Target: dephospho-CoA kinase from Spiroplasma, possibly a single domain.

Target sequence: MKIIGVSGFIGSGKSTMLEHLSENPRIKVIEADKISKYVIYNKKILNFLKKFIPNSIENEKIERTVLRSELFNNHKLNEKFTKVAWPLISKEINLLIKKEINSDLIFVEAAVISGIKVKFDKTILLVKDNSQRIDRVRNRDNRDLKEIDSITEFQFKKLRKYKFDYILENNSDKQSFFKSIDDLIEKIKSED

Starting nanobody binder, numbered sequentially along the chain: QVQLVESGGGLVQPGGSLRLSCAASGFTFSSSIMYWVRQPPGKGLEWVSGIVLSYDLPIYADSVEGRFTIIRDNDKKMVYLQMTSLKTEDTAVYYCAKGNLMRRKGSSDYEGQGTQVTVSS

In silico complex, binder last:
């Protein structure tokens, strides 16, 4: 069983890739964002929010839009938050990996896999033409250009020094992209 | 049709510098992944450096990191490999290539005729 790390810039087609991978019963997909949605209710994180970002939490319920805005506007606060949150997210991902017994491959996806404390056998960066990925996010998610640029720059800062094993382009049609994913999977399976 | 034309090779002393050029045509340059591979005498192809053109994101093999710089010019549809602190081990035929998948290690496809770099005292 091999553990594969995947990152991609916002709008690069990660969701499309993961949906395709999930169709294979021998492949497990773990998304760090989905893990974080319940891990942020860990006592250590709740105590951090109550102390440092109290407007993001009301009656033990986290307002994720408020939380993201506060972390976006304060880099030092974001660094403190990530030092508390990422170890807990990584621990949960490692537990899920340890429990997996029926898969040939486990894909772990994160916006910034360099922050995830998992031992990857291979890592993949998914890329898409800048104008195409920006148009996709604007049309699909109805986000403004400032938010897209901010997320992109954060990802560049964290990912540019990471040595990915593979860089996969998503600039063609969906069926060609799926074939490229399947071909890469076969290459990874055949490498020992 | 895709055409990649390498140039700028030559004979240089150890510690010297050289700039390779790759002229590209017949495809959408700005959205491609381009890279350099090399073939040392009597050896297989090895990947040297790549760039995600849309992001201006360079990537280097460990053996050349800090010594080589890959550079794009979208207007001229050119990719350059600026080589410094050259070693005798850098002697090879250098090829420019493009693709939808770039492997940091292992063999790669190439489409050009190559340009010879010889590092000798």

All structures and binding effects here are computed, and none has been tested experimentally.

The first variant carries Ile33→Met and Lys105→Arg. Binder Ile33 touches target Glu169, while Lys105 has no stable partner. Set against the starting design, its predicted binding is superior, and it becomes the baseline. Met33 also reaches target Val127 and Ile167, Arg105 stays free, and binder Asn100 stops resting against Glu169. Wider hydrophobic coverage may explain the gain, though neither substitution is isolated.

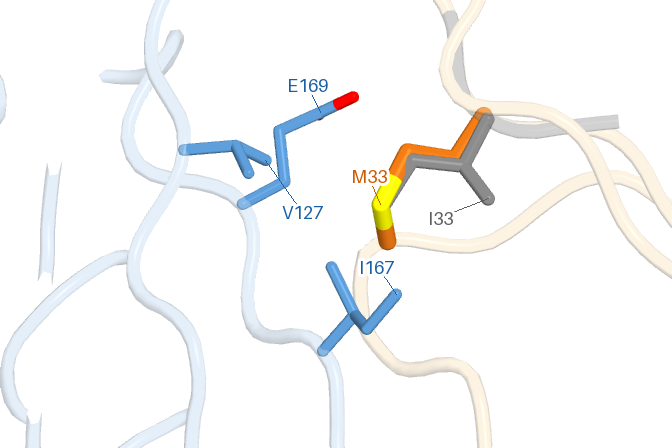
Ile33→Met beside target Val127, Ile167 and Glu169, with the old side chain gray, the new one orange and target residues blue. These views use one predicted model apiece and draw its polar contacts as dashes; the description keeps to bonds found in a majority of the models.

Arg104→Phe replaces a residue that lies against target Lys163 and Asp165 and hydrogen-bonds to the backbones of Phe164 and Asp165. Prediction for the binder: it binds far worse. Phe104 sits instead against target Tyr166 and Lys187, and binder Leu101 loses Tyr166. The ring probably cannot replace arginine's polar anchoring, so the loop shifts.

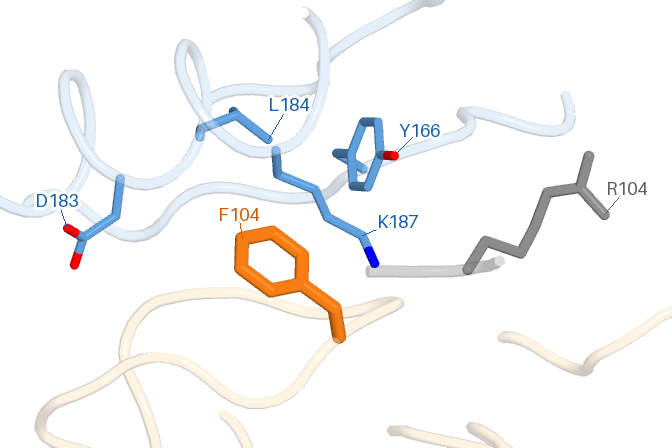
Arg104→Phe near target Tyr166 and Lys187, with the old binder laid onto the new pose.

Ser54→Asn comes with Met102→Leu. Ser54 hydrogen-bonds to target Asp129 and Asn130, and Met102 contacts target Ile167 and pairs with its backbone. Together these substitutions should make binding much weaker. The variant cannot be placed reliably on the target, so no contacts show which is responsible.

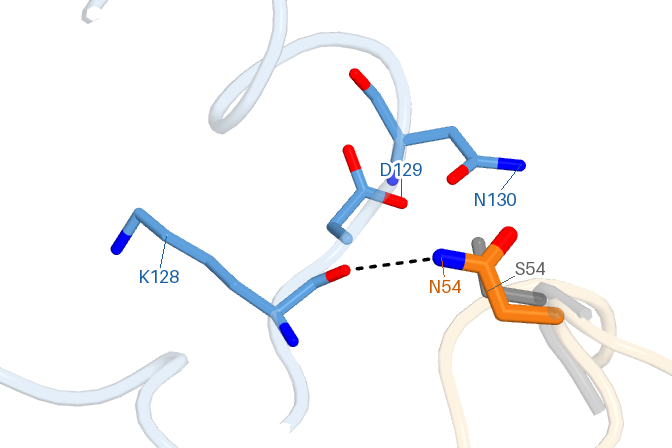
Ser54→Asn beside target Lys128, Asp129 and Asn130.

Met33→Ile is paired with Arg103→Pro. Met33 covers target Val127, Ile167 and Glu169; Arg103 touches target Tyr166 and Lys187 and forms a salt bridge with Glu191. Compared with the baseline, modelled binding is inferior. Ile33 gives up Val127, Pro103 keeps only Tyr166, and binder Ser54 loses hydrogen bonds. Reduced packing and the missing salt bridge could both contribute.

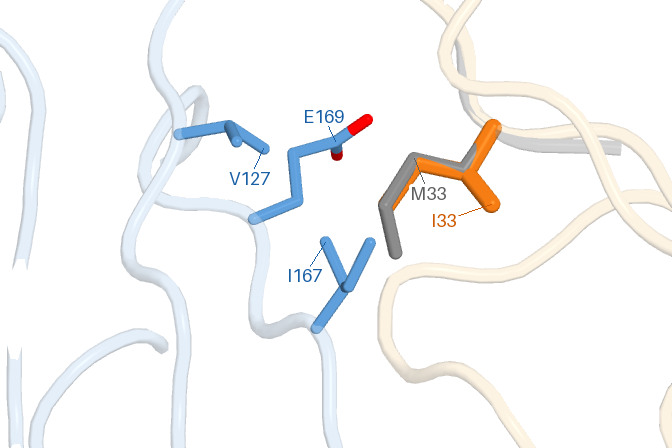
Met33→Ile beside target Val127, Ile167 and Glu169.

Met33→Ile now accompanies Ser54→Asp, changing both the methionine over target Val127, Ile167 and Glu169 and the serine bonded to Asp129 and Asn130. The forecast is a binder that holds the target far less well. Ile33 again loses Val127. Asp54 keeps a bond to the Asn130 backbone but brings its negative charge next to Asp129, which likely repels it.

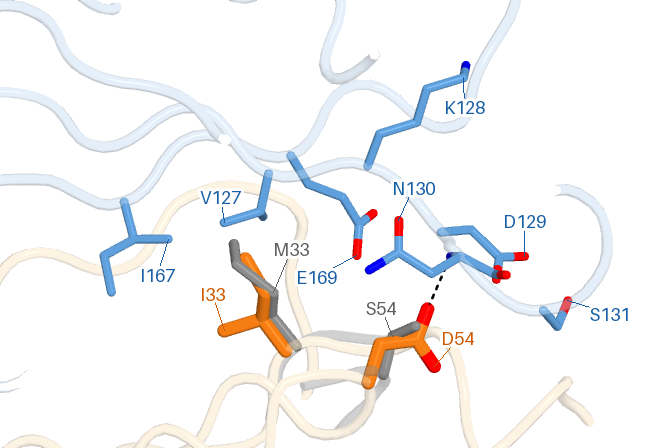
Ser54→Asp and Met33→Ile with target Val127, Asp129, Asn130, Ile167 and Glu169.

Tyr55→Ala joins Arg104→Phe. Tyr55 nestles among target Phe9, Val127, Lys128 and Asn130 and bonds to the Lys128 backbone; Arg104 holds target Lys163 through Asp165. Adding the pair should weaken binding greatly. No dependable binding mode emerges. Losing the tyrosine ring plausibly hurts, but Arg104→Phe alone already carries a large penalty.

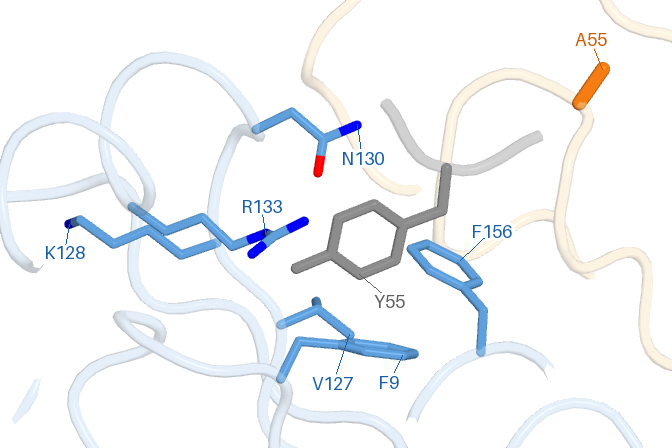
Tyr55→Ala near target Phe9, Val127, Lys128 and Asn130, with the variant laid onto the earlier pose.

Leu57→Glu and Leu101→Lys are tried together. Leu57 touches target Arg160, and Leu101 lies among target Tyr166, Leu168 and Leu184. Against the baseline, computed binding is far inferior. The binder's placement is uncertain, so the cause is a guess: a charged lysine would be costly to bury in that hydrophobic patch.

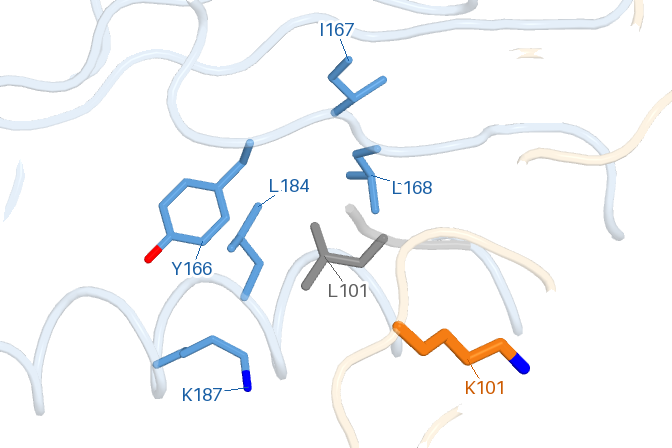
Leu101→Lys near target Tyr166, Leu168 and Leu184, with the variant laid onto the earlier pose.

Ile59→Val shortens a side chain touching target Ile167. Prediction for the binder: it binds better, and Val59 enters the baseline. Valine retains Ile167, while binder Leu101 gains contact with target Lys187. The smaller residue may let the neighboring surfaces settle together.

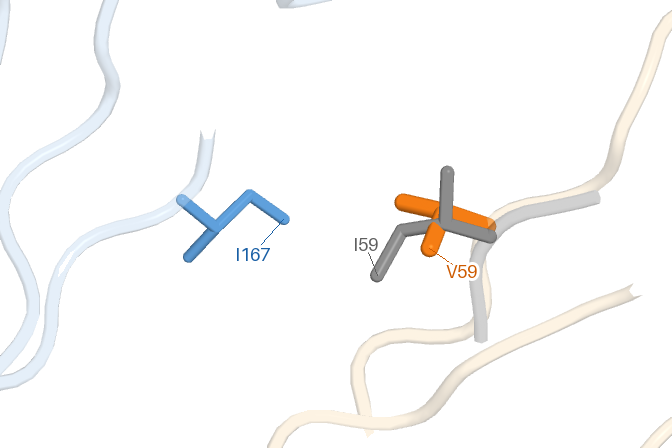
Ile59→Val beside target Ile167.

Met102→Ile comes with Arg103→Asp. Met102 pairs with target Ile167; Arg103 touches target Tyr166 and bridges to Glu191, close to the positive Lys187. These substitutions should make binding tighter, and both are carried forward. Ile102 preserves the Ile167 contacts. Asp103 keeps Tyr166 and bridges to Lys187, although it sits near the negative Glu191. Binder Arg105 gains a salt bridge to target Asp165, while Asn100 loses target Ser180 and Leu101 loses Lys187. The new charge pairs may help, as may isoleucine's preference for strands.

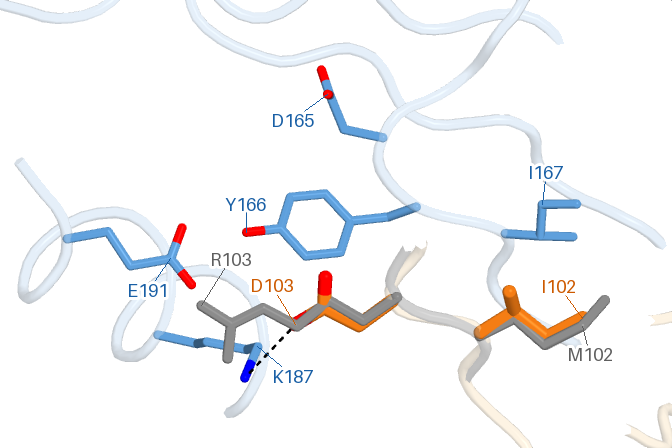
Arg103→Asp and Met102→Ile with target Tyr166, Ile167, Lys187 and Glu191.

Ser31→Asn is combined with Ser54→Asp. Ser31 touches target Asp129 and bonds through its backbone to Asn171; Ser54 bonds to target Asp129 and Asn130. Next to the updated baseline, predicted binding is inferior. Asn31 adds a hydrogen bond to Asp129, but Asp54 again trades its bond there for a like-charge encounter, the probable cost.

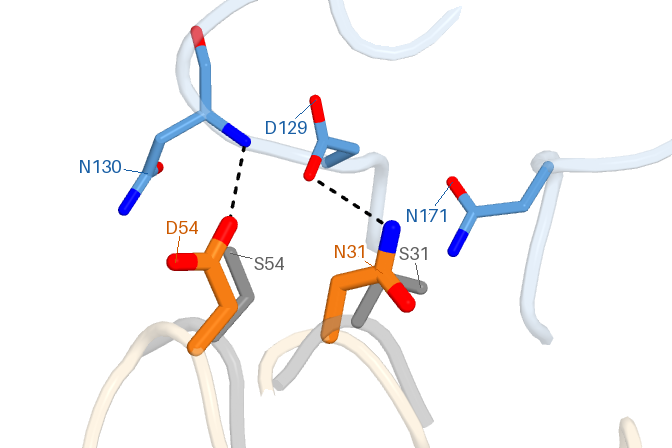
Ser54→Asp and Ser31→Asn with target Asp129, Asn130 and Asn171.

Leu57→Tyr and Leu101→Phe make both leucines aromatic. Leu57 meets target Phe156 and Arg160, and Leu101 meets target Tyr166, Leu168 and Leu184. The expected effect is much worse binding. Tyr57 leaves Arg160, reaches target Leu125 and Ile167 and bonds to the Leu159 backbone, while Phe101 exchanges Leu184 for Lys187. Binder Ser54 loses a bond to target Asn130. Despite the new contacts, the larger rings may distort the fit.

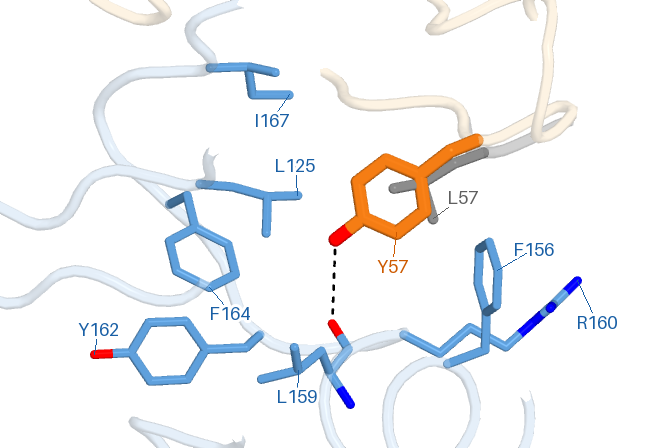
Leu57→Tyr among target Leu125, Phe156, Leu159, Arg160 and Ile167.

Gly99→Pro accompanies Asn100→Phe. Gly99 only grazes target Glu169, with which Asn100 pairs backbone to backbone. Introducing both should weaken binding. These contacts persist and Phe100 meets target Ser180, but binder Arg105 loses its bridge to target Asp165. Proline's rigidity or the ring's bulk may reshape the loop.

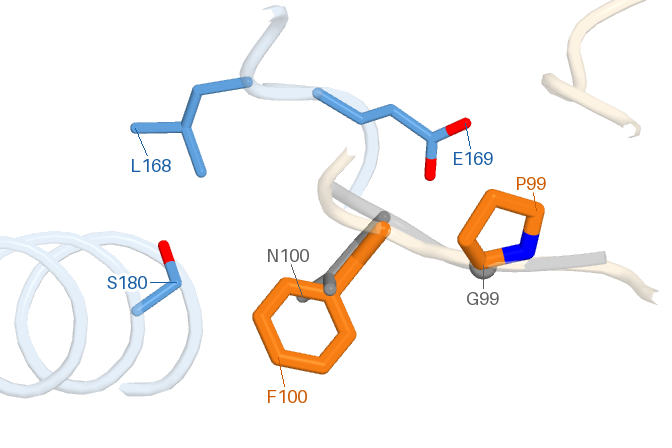
Asn100→Phe and Gly99→Pro beside target Leu168, Glu169 and Ser180.

Ser107→Ala alters a residue with no lasting target contact. Set against the baseline, modelled binding is essentially indistinguishable, and serine stays. Ala107 is equally unengaged, which probably explains the result, although binder Asn100 regains its bond to target Ser180.

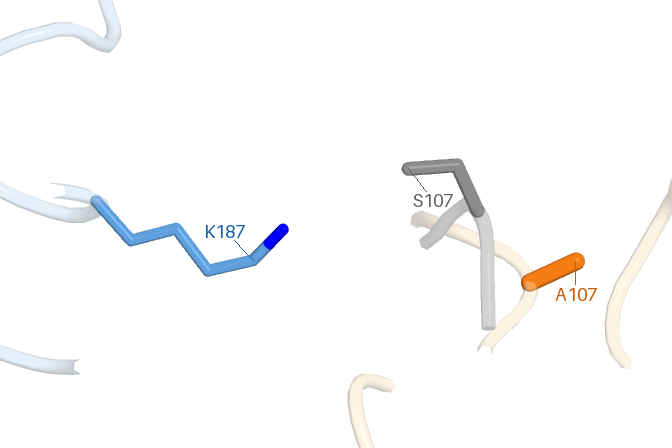
Ser107→Ala with target Lys187.

Leu101→Phe now comes with Arg105→Gln. Leu101 rests among target Tyr166, Leu168 and Leu184, and Arg105 forms a salt bridge with target Asp165. Prediction for the binder: it binds far worse. Phe101 keeps the leucine's partners and adds target Lys187, Gln105 holds Asp165 by a hydrogen bond alone, and binder Ser31 loses touch with target Asp129. Crowding by the ring, the missing charge pair, or both may be responsible.

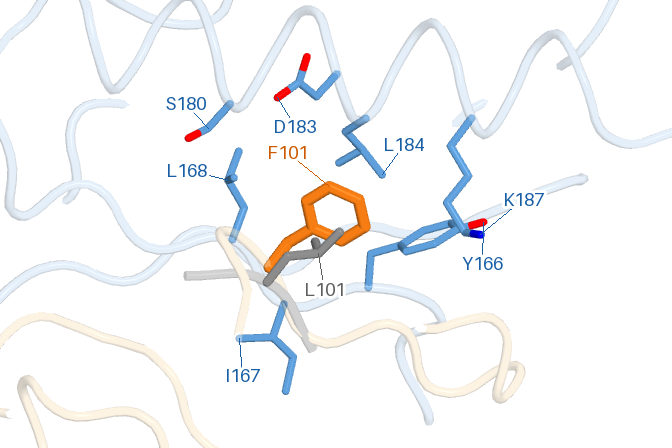
Leu101→Phe among target Tyr166, Leu168, Leu184 and Lys187.

Ser54→Gly is paired with Ser107→Arg. Ser54 bonds to target Asp129 and Asn130, whereas Ser107 is free. Adding both is expected to make binding weaker. Gly54 retains only its backbone bond to Asn130, and Arg107 just brushes target Lys187. The missing hydroxyl at position 54 seems the likelier cause.

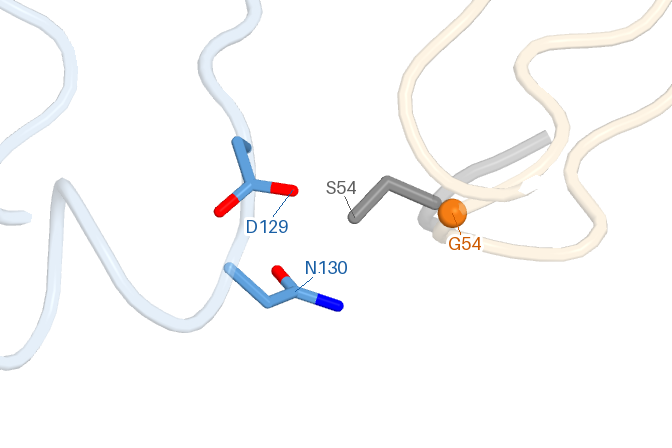
Ser54→Gly beside target Asp129 and Asn130.

Arg105→Trp replaces the arginine bridged to target Asp165. Compared with the baseline, computed binding is inferior. Trp105 lies against Asp165 and hydrogen-bonds to it, and binder Asn100 regains target Ser180. These neutral contacts apparently do not make up for the salt bridge.

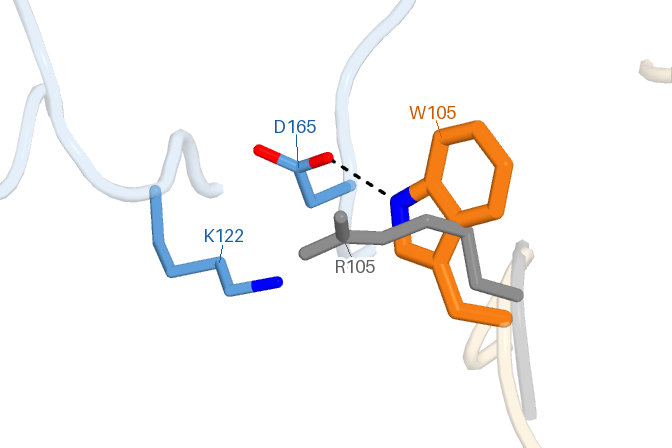
Arg105→Trp beside target Lys122 and Asp165.

The best design overall carries Ile33→Met, Ile59→Val, Met102→Ile, Arg103→Asp and Lys105→Arg. It is predicted to bind far better than the starting nanobody, and its interface is modelled with confidence.

Final binder: QVQLVESGGGLVQPGGSLRLSCAASGFTFSSSMMYWVRQPPGKGLEWVSGIVLSYDLPVYADSVEGRFTIIRDNDKKMVYLQMTSLKTEDTAVYYCAKGNLIDRRGSSDYEGQGTQVTVSS

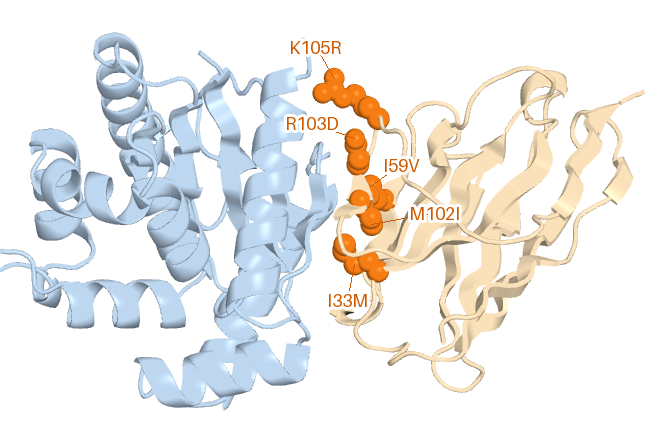
The final complex, with the target pale blue, the binder pale orange and the side chains that differ from the start as orange spheres.

The predictions favor a binder whose residues 100, 102 and 104 pair backbone to backbone with target Glu169, Ile167 and Asp165. Along that stretch, they prefer leucine at 101 in the hydrophobic patch of target Tyr166, Leu168 and Leu184, arginine at 104, and arginine at 105 opposite target Asp165. Isoleucine at 102 and an aspartate at 103 facing target Lys187 are favored as a pair. Around target Ile167, the preferred side chains are hydrophobic: the small valine at 59 and probably the long methionine at 33, which is never tested alone.

A second anchor appears to be binder Ser54, whose small, neutral hydroxyl bonds to target Asp129 and Asn130, together with the Tyr55 ring against target Phe9 and Val127 and Leu57 against target Phe156 and Arg160. Binder Asp62 and Glu65 bridge to target Lys163 but are never varied.

The predictions disfavor aromatic replacements for the arginines at 104 and 105. On the evidence of paired substitutions only, they also argue against replacing Ser54 or Tyr55, putting a charge or a ring at 57 or 101, placing proline at 99 or 103, and using phenylalanine at 100. Added contacts from a bulkier side chain do not by themselves mean better predicted binding.